# Designing an antibody against Burkholderia acyl carrier protein

The target is acyl carrier protein from Burkholderia: MTHTIDITETIHNTCRSVLGIPDLQSDEDFFERGVSSLTIVELQIQIEQLVQRQVPTSKLMAAPTVQGWSQVYREAAAS

The starting antibody Fv, numbered sequentially along each chain: VH: QVQLKQSGPGLVQPGGSLSITCTVSGFSGTFYGDHWVRQSPGKGLEWLGVILRSGYAFYNTPFTSRLSINKDNSKSQVFFKMNSLQSNDTAIYYCARVPNLGKDVIEYWGQGTLVTVSA VL: DIQMTQSPVILSVSPGERVSFSCRASQSIYKNVHWYQQRTNGSPRLLIKYASYLNSGIPSRFSGSGSGTDFTLSINSVESEDIADYYCQQVLMSPVTFGAGTKLELK

Structure prediction before any mutation:
């Protein structure tokens, strides 16, 4: 099991669970899907507890997809 | 059957503090958020802040220094406290719930608490 | 902050008429607008979610449309119980913001 795969799957599974959107695709824009900026912060809190990395919230807001977040967290240093 | 019941009403002296308890019954969701909104004749509906089920709270910028929102999940209660009230804080204060953060729609509203700040 | 601008301030119509309420967002919110009815001495009541989806228990004479920045709430045949204030709202971006409201009254 590789940590790179775990990060992307962790983000995707967390988003599907918290949002209650089991069919969420990795390239779907959260704001277009109706996910608020407040809910994005809740997702960030839960994801960062699991992946043990921290990113600026502004980077998540600028790339509001599972795919974009996977890249943001991969580029972040392990905390 | 979802009901949000608020404590109140309140008469507050200038410079005083306001505390409102919102008790939620008939709800069985997991990822919800509890908003606070006030309404006054001159300013309409004004968002004050939110507390998420996780306990994380966000406040509208003008209120960050004098507002705190807390909760007790075991009692299904949300606590609103605002300090340093002035006459322009006279309003009806509402608690309201977004039942599912995946669809961020404020759906359930309390009955409102009339708060009067004496001139 | 996203500003929500409602027009007109007051709508005066006869029973049975069609009426439309306008709401404009200061930037695109996609379809993330919600509409509320508030009767005198009542709490806000959710009517329409995500621009066009009727909330459970709301009469079918209510409908909503729009996307981006311009949104419309319509009542196709006004009834006396529809006398109320109507508000549009976005929750997509913090802070949550409401329009100033449109008052519906009967002639």

All structures and binding outcomes here are computed predictions, with none measured in an assay.

## CDR-H2 and CDR-L1

With heavy-chain F58L and light-chain Y30R, how would the binder fare against the starting design, our initial working design?

Result: Likely worse. Arg30 forms a salt bridge with target Glu32 but gives up tyrosine's packing on target Phe31, while Leu58 keeps target Val41 and loses Leu38. The charge pair apparently cannot repay the lost hydrophobic contact.

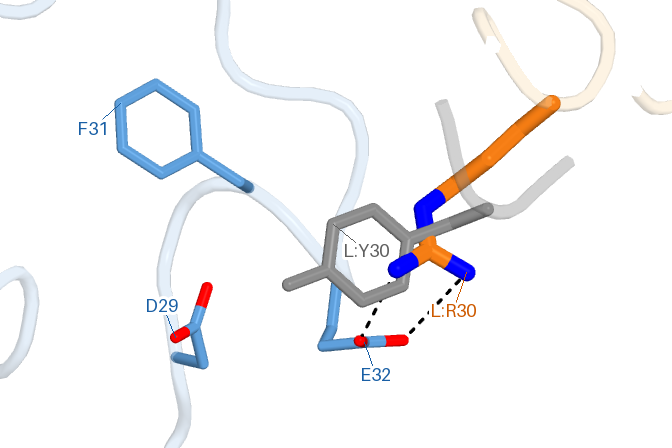
Light-chain Y30R near target Phe31 and Glu32, with the old side chain gray, the new one orange and the target blue. Each close-up shows one of several predicted models, with close polar atoms joined by dashes; the text counts only contacts that most of the models share.

Imagine heavy-chain L52H, S54Y and G102W together. How would affinity compare?

Result: Much lower predicted affinity, with no reliable pose. Leu52 and Ser54 originally meet target Glu42, and Gly102 grazes target Leu19 and Gly34. Larger side chains may crowd both sites.

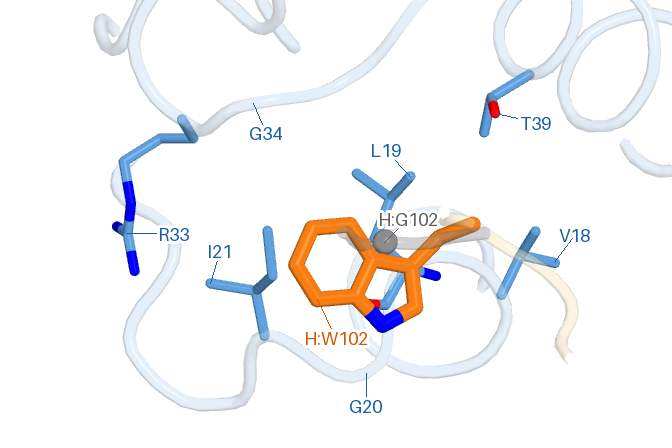
Heavy-chain G102W near target Val18, Leu19 and Gly34.

Is binding enhanced by heavy-chain L52V with light-chain Y30A?

Result: No, predicted binding falls sharply, and the placement becomes uncertain. Both side chains shrink, plausibly withdrawing Leu52's support from target Glu42 and Tyr30's from target Phe31 and Glu32.

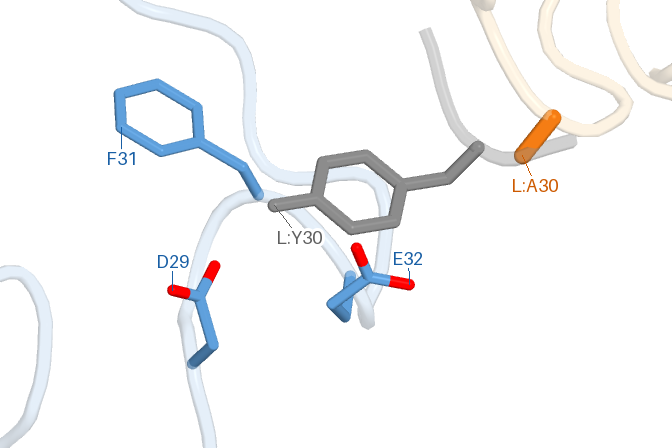
Light-chain Y30A beside target Phe31 and Glu32.

## Around target Ser36, Leu38 and Glu42

How would a variant carrying heavy-chain D104F and light-chain V91T fare?

Result: Likely far worse, with no dependable pose. Asp104 hydrogen-bonds to target Ser36 and Thr39, which a phenylalanine side chain cannot do. Val91 only brushes Ser36, making the aspartate the likelier loss.

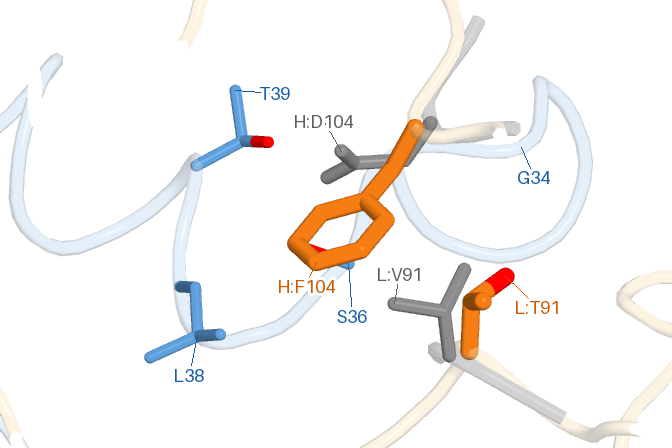
Heavy-chain D104F and light-chain V91T near target Ser36, Leu38 and Thr39.

Suppose only heavy-chain R53A is introduced. How would affinity compare?

Result: Higher predicted affinity, and the working design adopts it. Arg53 has no steady target contact and Ala53 merely grazes target Glu42, so contacts do not explain the gain.

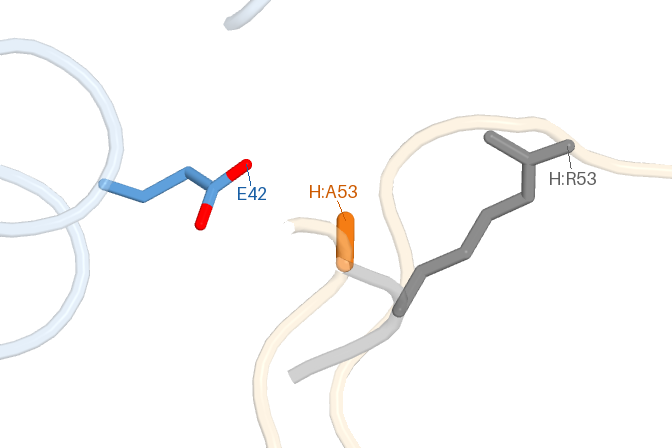
Heavy-chain R53A near target Glu42.

Does heavy-chain F58L with light-chain V91F enhance binding?

Result: Yes, as modelled, and both mutations stay. Phe91 packs on target Ser36 and Leu38, where valine hardly reached. Leu58 again loses Leu38, but heavy-chain Trp47 now meets it, and heavy-chain Leu52 gains target Val41. Better burial of Leu38 may account for the pair's advantage.

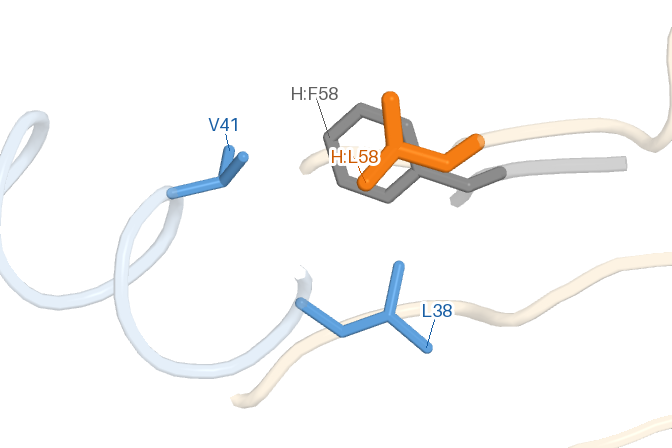
Heavy-chain F58L beside target Leu38 and Val41.

How would heavy-chain S54G with light-chain Y30R fare?

Result: Likely far worse. Gly54 loses serine's hydrogen bonds to target Glu42 and its packing on Ile45. Arg30 again pairs with target Glu32 while leaving target Phe31, which light-chain Asn32 and Met93 also release. Both ends of the interface appear to loosen.

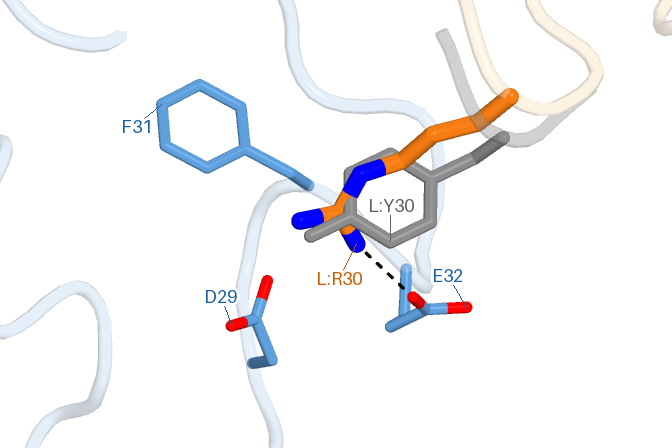
Light-chain Y30R near target Asp29, Phe31 and Glu32.

## CDR-L3 and the heavy-chain loops

Picture heavy-chain L101E with light-chain S94V. Where would affinity land?

Result: Much lower by prediction, with no settled pose. Leu101 packs on target Thr39 and Glu42, where another acid could be repelled. Branched valine may also fit poorly where Ser94 meets target Ser37 and Leu38.

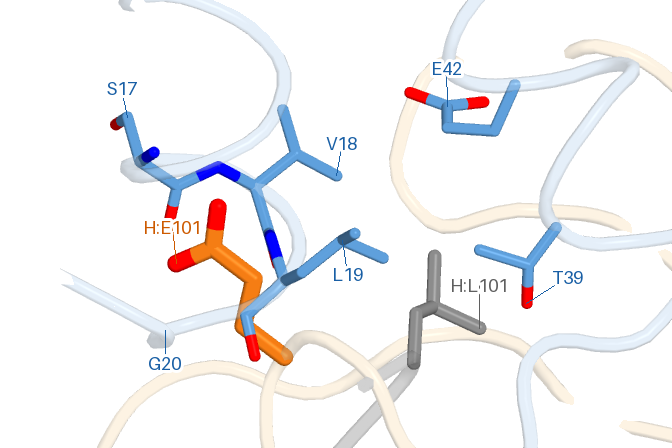
Heavy-chain L101E, overlaid on the earlier pose, near target Thr39 and Glu42.

Is binding enhanced by heavy-chain S28T with light-chain S94G?

Result: Yes, the prediction improves, and both are carried forward. Position 28 has no steady contact either way. Gly94 keeps the backbone hydrogen bond to target Ser37 but sheds packing on Leu38. Heavy-chain Gly102 gains a backbone bond with target Leu19 as heavy-chain Leu101 loses one to Thr39, suggesting a small reseating.

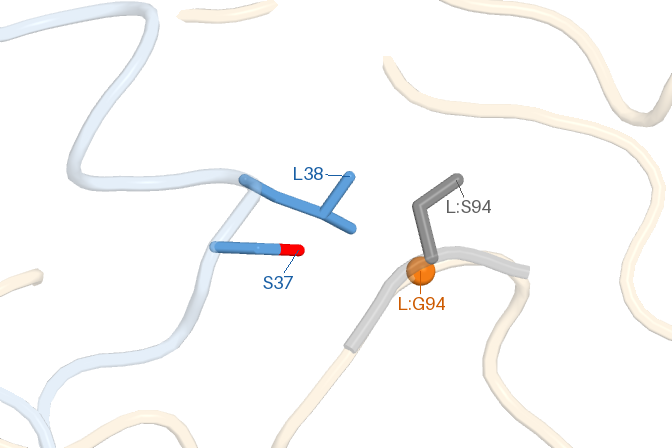
Light-chain S94G beside target Ser37 and Leu38.

Were the binder to carry heavy-chain F31M and light-chain L92W, how would it fare?

Result: Likely worse. Met31 keeps target Val18 but loses Ser17. Trp92 preserves leucine's contacts and adds a backbone hydrogen bond to target Ser37. However, the heavy-chain Gly102 bond with target Leu19 disappears, so losses elsewhere may outweigh that addition.

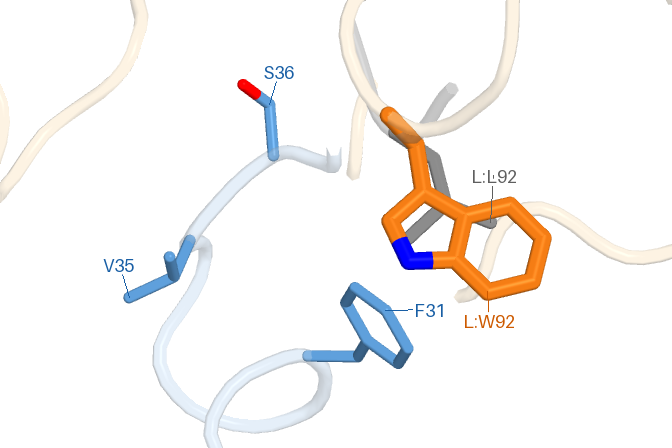
Light-chain L92W near target Phe31, Val35 and Ser36.

Imagine heavy-chain F31L and L52E. How would affinity compare?

Result: Far lower predicted affinity, and no trustworthy pose. Leucine may cover target Ser17 and Val18 less well than the ring does. Glu52 puts an acid where leucine packed on target Val41 and Glu42, inviting repulsion.

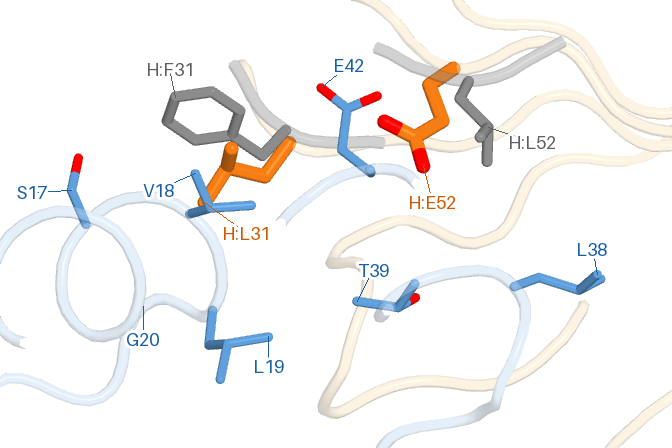
Heavy-chain L52E and F31L, overlaid on the earlier pose, near target Val18, Leu38 and Glu42.

Do heavy-chain L52F and Y56D with light-chain Y30L enhance binding?

Result: Yes, in the model, and all three join the working design. Phe52 trades target Val41 for Leu38 while keeping Glu42, and heavy-chain Leu58 regains Leu38. Leu30 packs on target Phe31, where tyrosine had come to rest only on Glu32. Asp56 keeps target Ile45 but sits near the like-charged Glu42, a possible cost that the hydrophobic gains may cover.

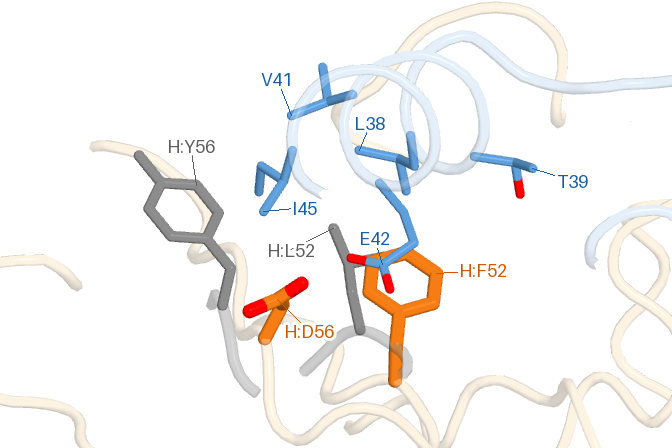
Heavy-chain L52F and Y56D near target Leu38, Glu42 and Ile45.

## CDR-H3 and the light-chain loops

How would heavy-chain N100D with light-chain K31S and G94H fare?

Result: Likely far worse, with the pose unresolved. Asn100 and Lys31 only skim target Leu19 and Glu32, respectively, but both mutations make the binder more negative against an acidic surface. Histidine may also crowd the backbone bond from position 94 to target Ser37.

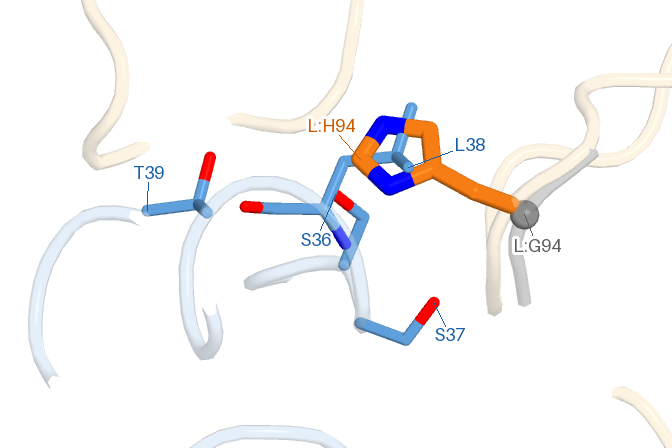
Light-chain G94H, overlaid on the earlier pose, near target Ser37 and Leu38.

Consider heavy-chain L58M and G102I with light-chain M93E. How would affinity compare?

Result: Much lower predicted affinity. Met58 adds contact with target Glu42. Ile102 packs on target Leu19, Ile21 and Arg33 but forfeits glycine's backbone bond with Leu19. Glu93 loses methionine's packing on target Phe31 and Ser37. The new packing seems a poor substitute.

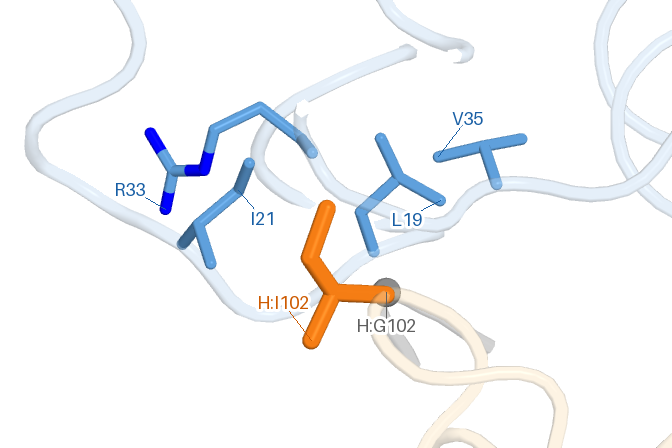
Heavy-chain G102I among target Leu19, Ile21 and Arg33.

Is binding enhanced by heavy-chain D104P and I106F?

Result: No, predicted binding drops steeply, leaving no credible pose. Ile106 has no steady contact, whereas Asp104 now hydrogen-bonds with target Gly34, Ser36 and Thr39. Proline lacks both a carboxylate and a backbone NH, so it probably dismantles that network.

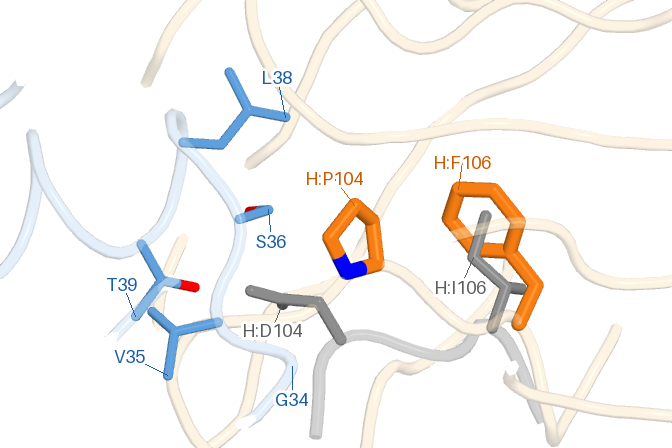
Heavy-chain D104P and I106F, overlaid on the earlier pose, with target Gly34, Ser36 and Thr39.

How would the binder fare with light-chain L30Y, N32W and F91N?

Result: Likely far worse. Trp32 packs on target Phe31 and Gly34, which asparagine only grazed. But Tyr30 loses leucine's hold on Phe31, light-chain Met93 lets go too, and Asn91 abandons target Leu38. Losing that hydrophobic cover probably dominates.

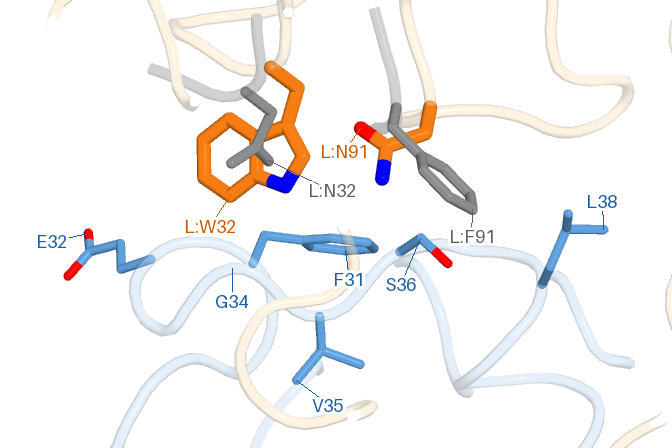
Light-chain N32W and F91N near target Phe31, Gly34 and Leu38.

Imagine light-chain N32Y with Y50S. How would affinity compare?

Result: Roughly unchanged by prediction, so the working design stands. Ser50 loses tyrosine's packing and hydrogen bond at target Gly34. Tyr32 takes over, bonding to the target backbone at Glu32 and Gly34. One tyrosine seems to replace the other.

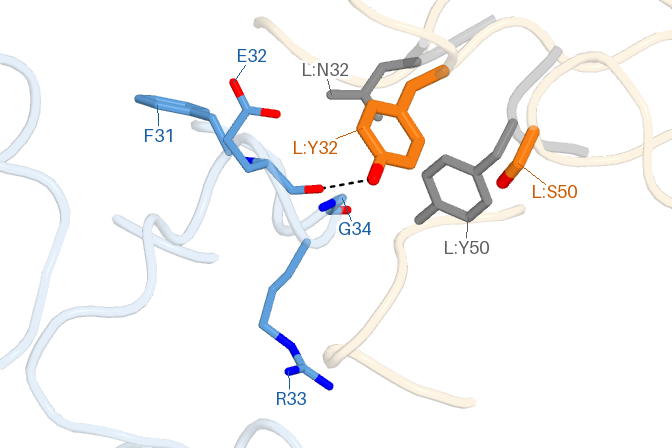
Light-chain N32Y and Y50S near target Glu32, Arg33 and Gly34.

## Heavy-chain position 52

Is binding enhanced by heavy-chain F52L alone?

Result: No, predicted binding is diminished, and Phe52 stays. Leucine retains target Glu42 but loses Leu38. This single mutation isolates the ring's benefit, which probably comes from reaching both residues.

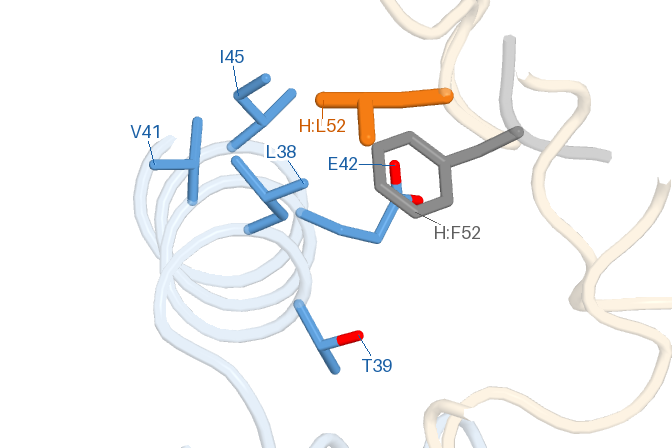
Heavy-chain F52L near target Leu38 and Glu42.

## What this target wants

The best design carries heavy-chain S28T, L52F, R53A, Y56D and F58L with light-chain Y30L, V91F and S94G. It is predicted to bind far better than the start, with a confidently modelled interface.

Its sequence: VH: QVQLKQSGPGLVQPGGSLSITCTVSGFTGTFYGDHWVRQSPGKGLEWLGVIFASGDALYNTPFTSRLSINKDNSKSQVFFKMNSLQSNDTAIYYCARVPNLGKDVIEYWGQGTLVTVSA VL: DIQMTQSPVILSVSPGERVSFSCRASQSILKNVHWYQQRTNGSPRLLIKYASYLNSGIPSRFSGSGSGTDFTLSINSVESEDIADYYCQQFLMGPVTFGAGTKLELK

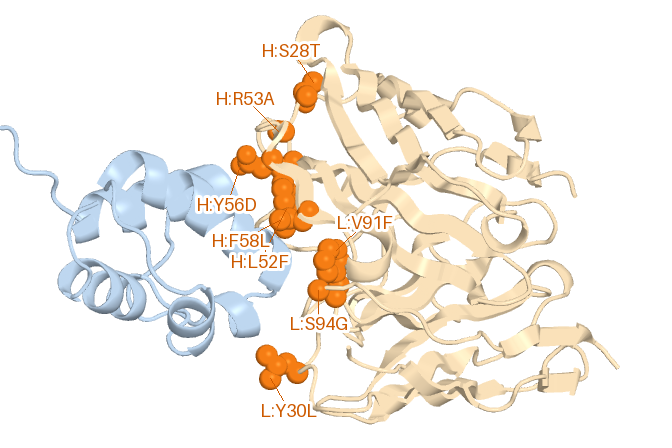
The final complex, with the target pale blue, the binder pale orange and the mutated side chains as orange spheres.

The predictions favor hydrophobic cover at two sites. Target Leu38 is enclosed by heavy-chain Trp47, Phe52 and Leu58 and light-chain Phe91, while target Phe31 meets light-chain Leu30, Leu92 and Met93. At the edge, heavy-chain Phe31 covers target Ser17 and Val18.

They also favor well-placed hydrogen bonds: heavy-chain Asp104 to target Ser36 and Thr39, heavy-chain Ser54 to target Glu42, and a light-chain tyrosine to target Gly34. Glycines at heavy-chain 102 and light-chain 94 suit backbone bonds to target Leu19 and Ser37, respectively.

Only alanine over arginine at heavy-chain 53 and phenylalanine over leucine at heavy-chain 52 are tested singly, so the rest is inference from combined mutations. On that evidence, the predictions argue against replacing heavy-chain Asp104, enlarging those glycines, trading target Phe31 packing for a salt bridge, or putting acids at heavy-chain 52 or 101 or light-chain 93.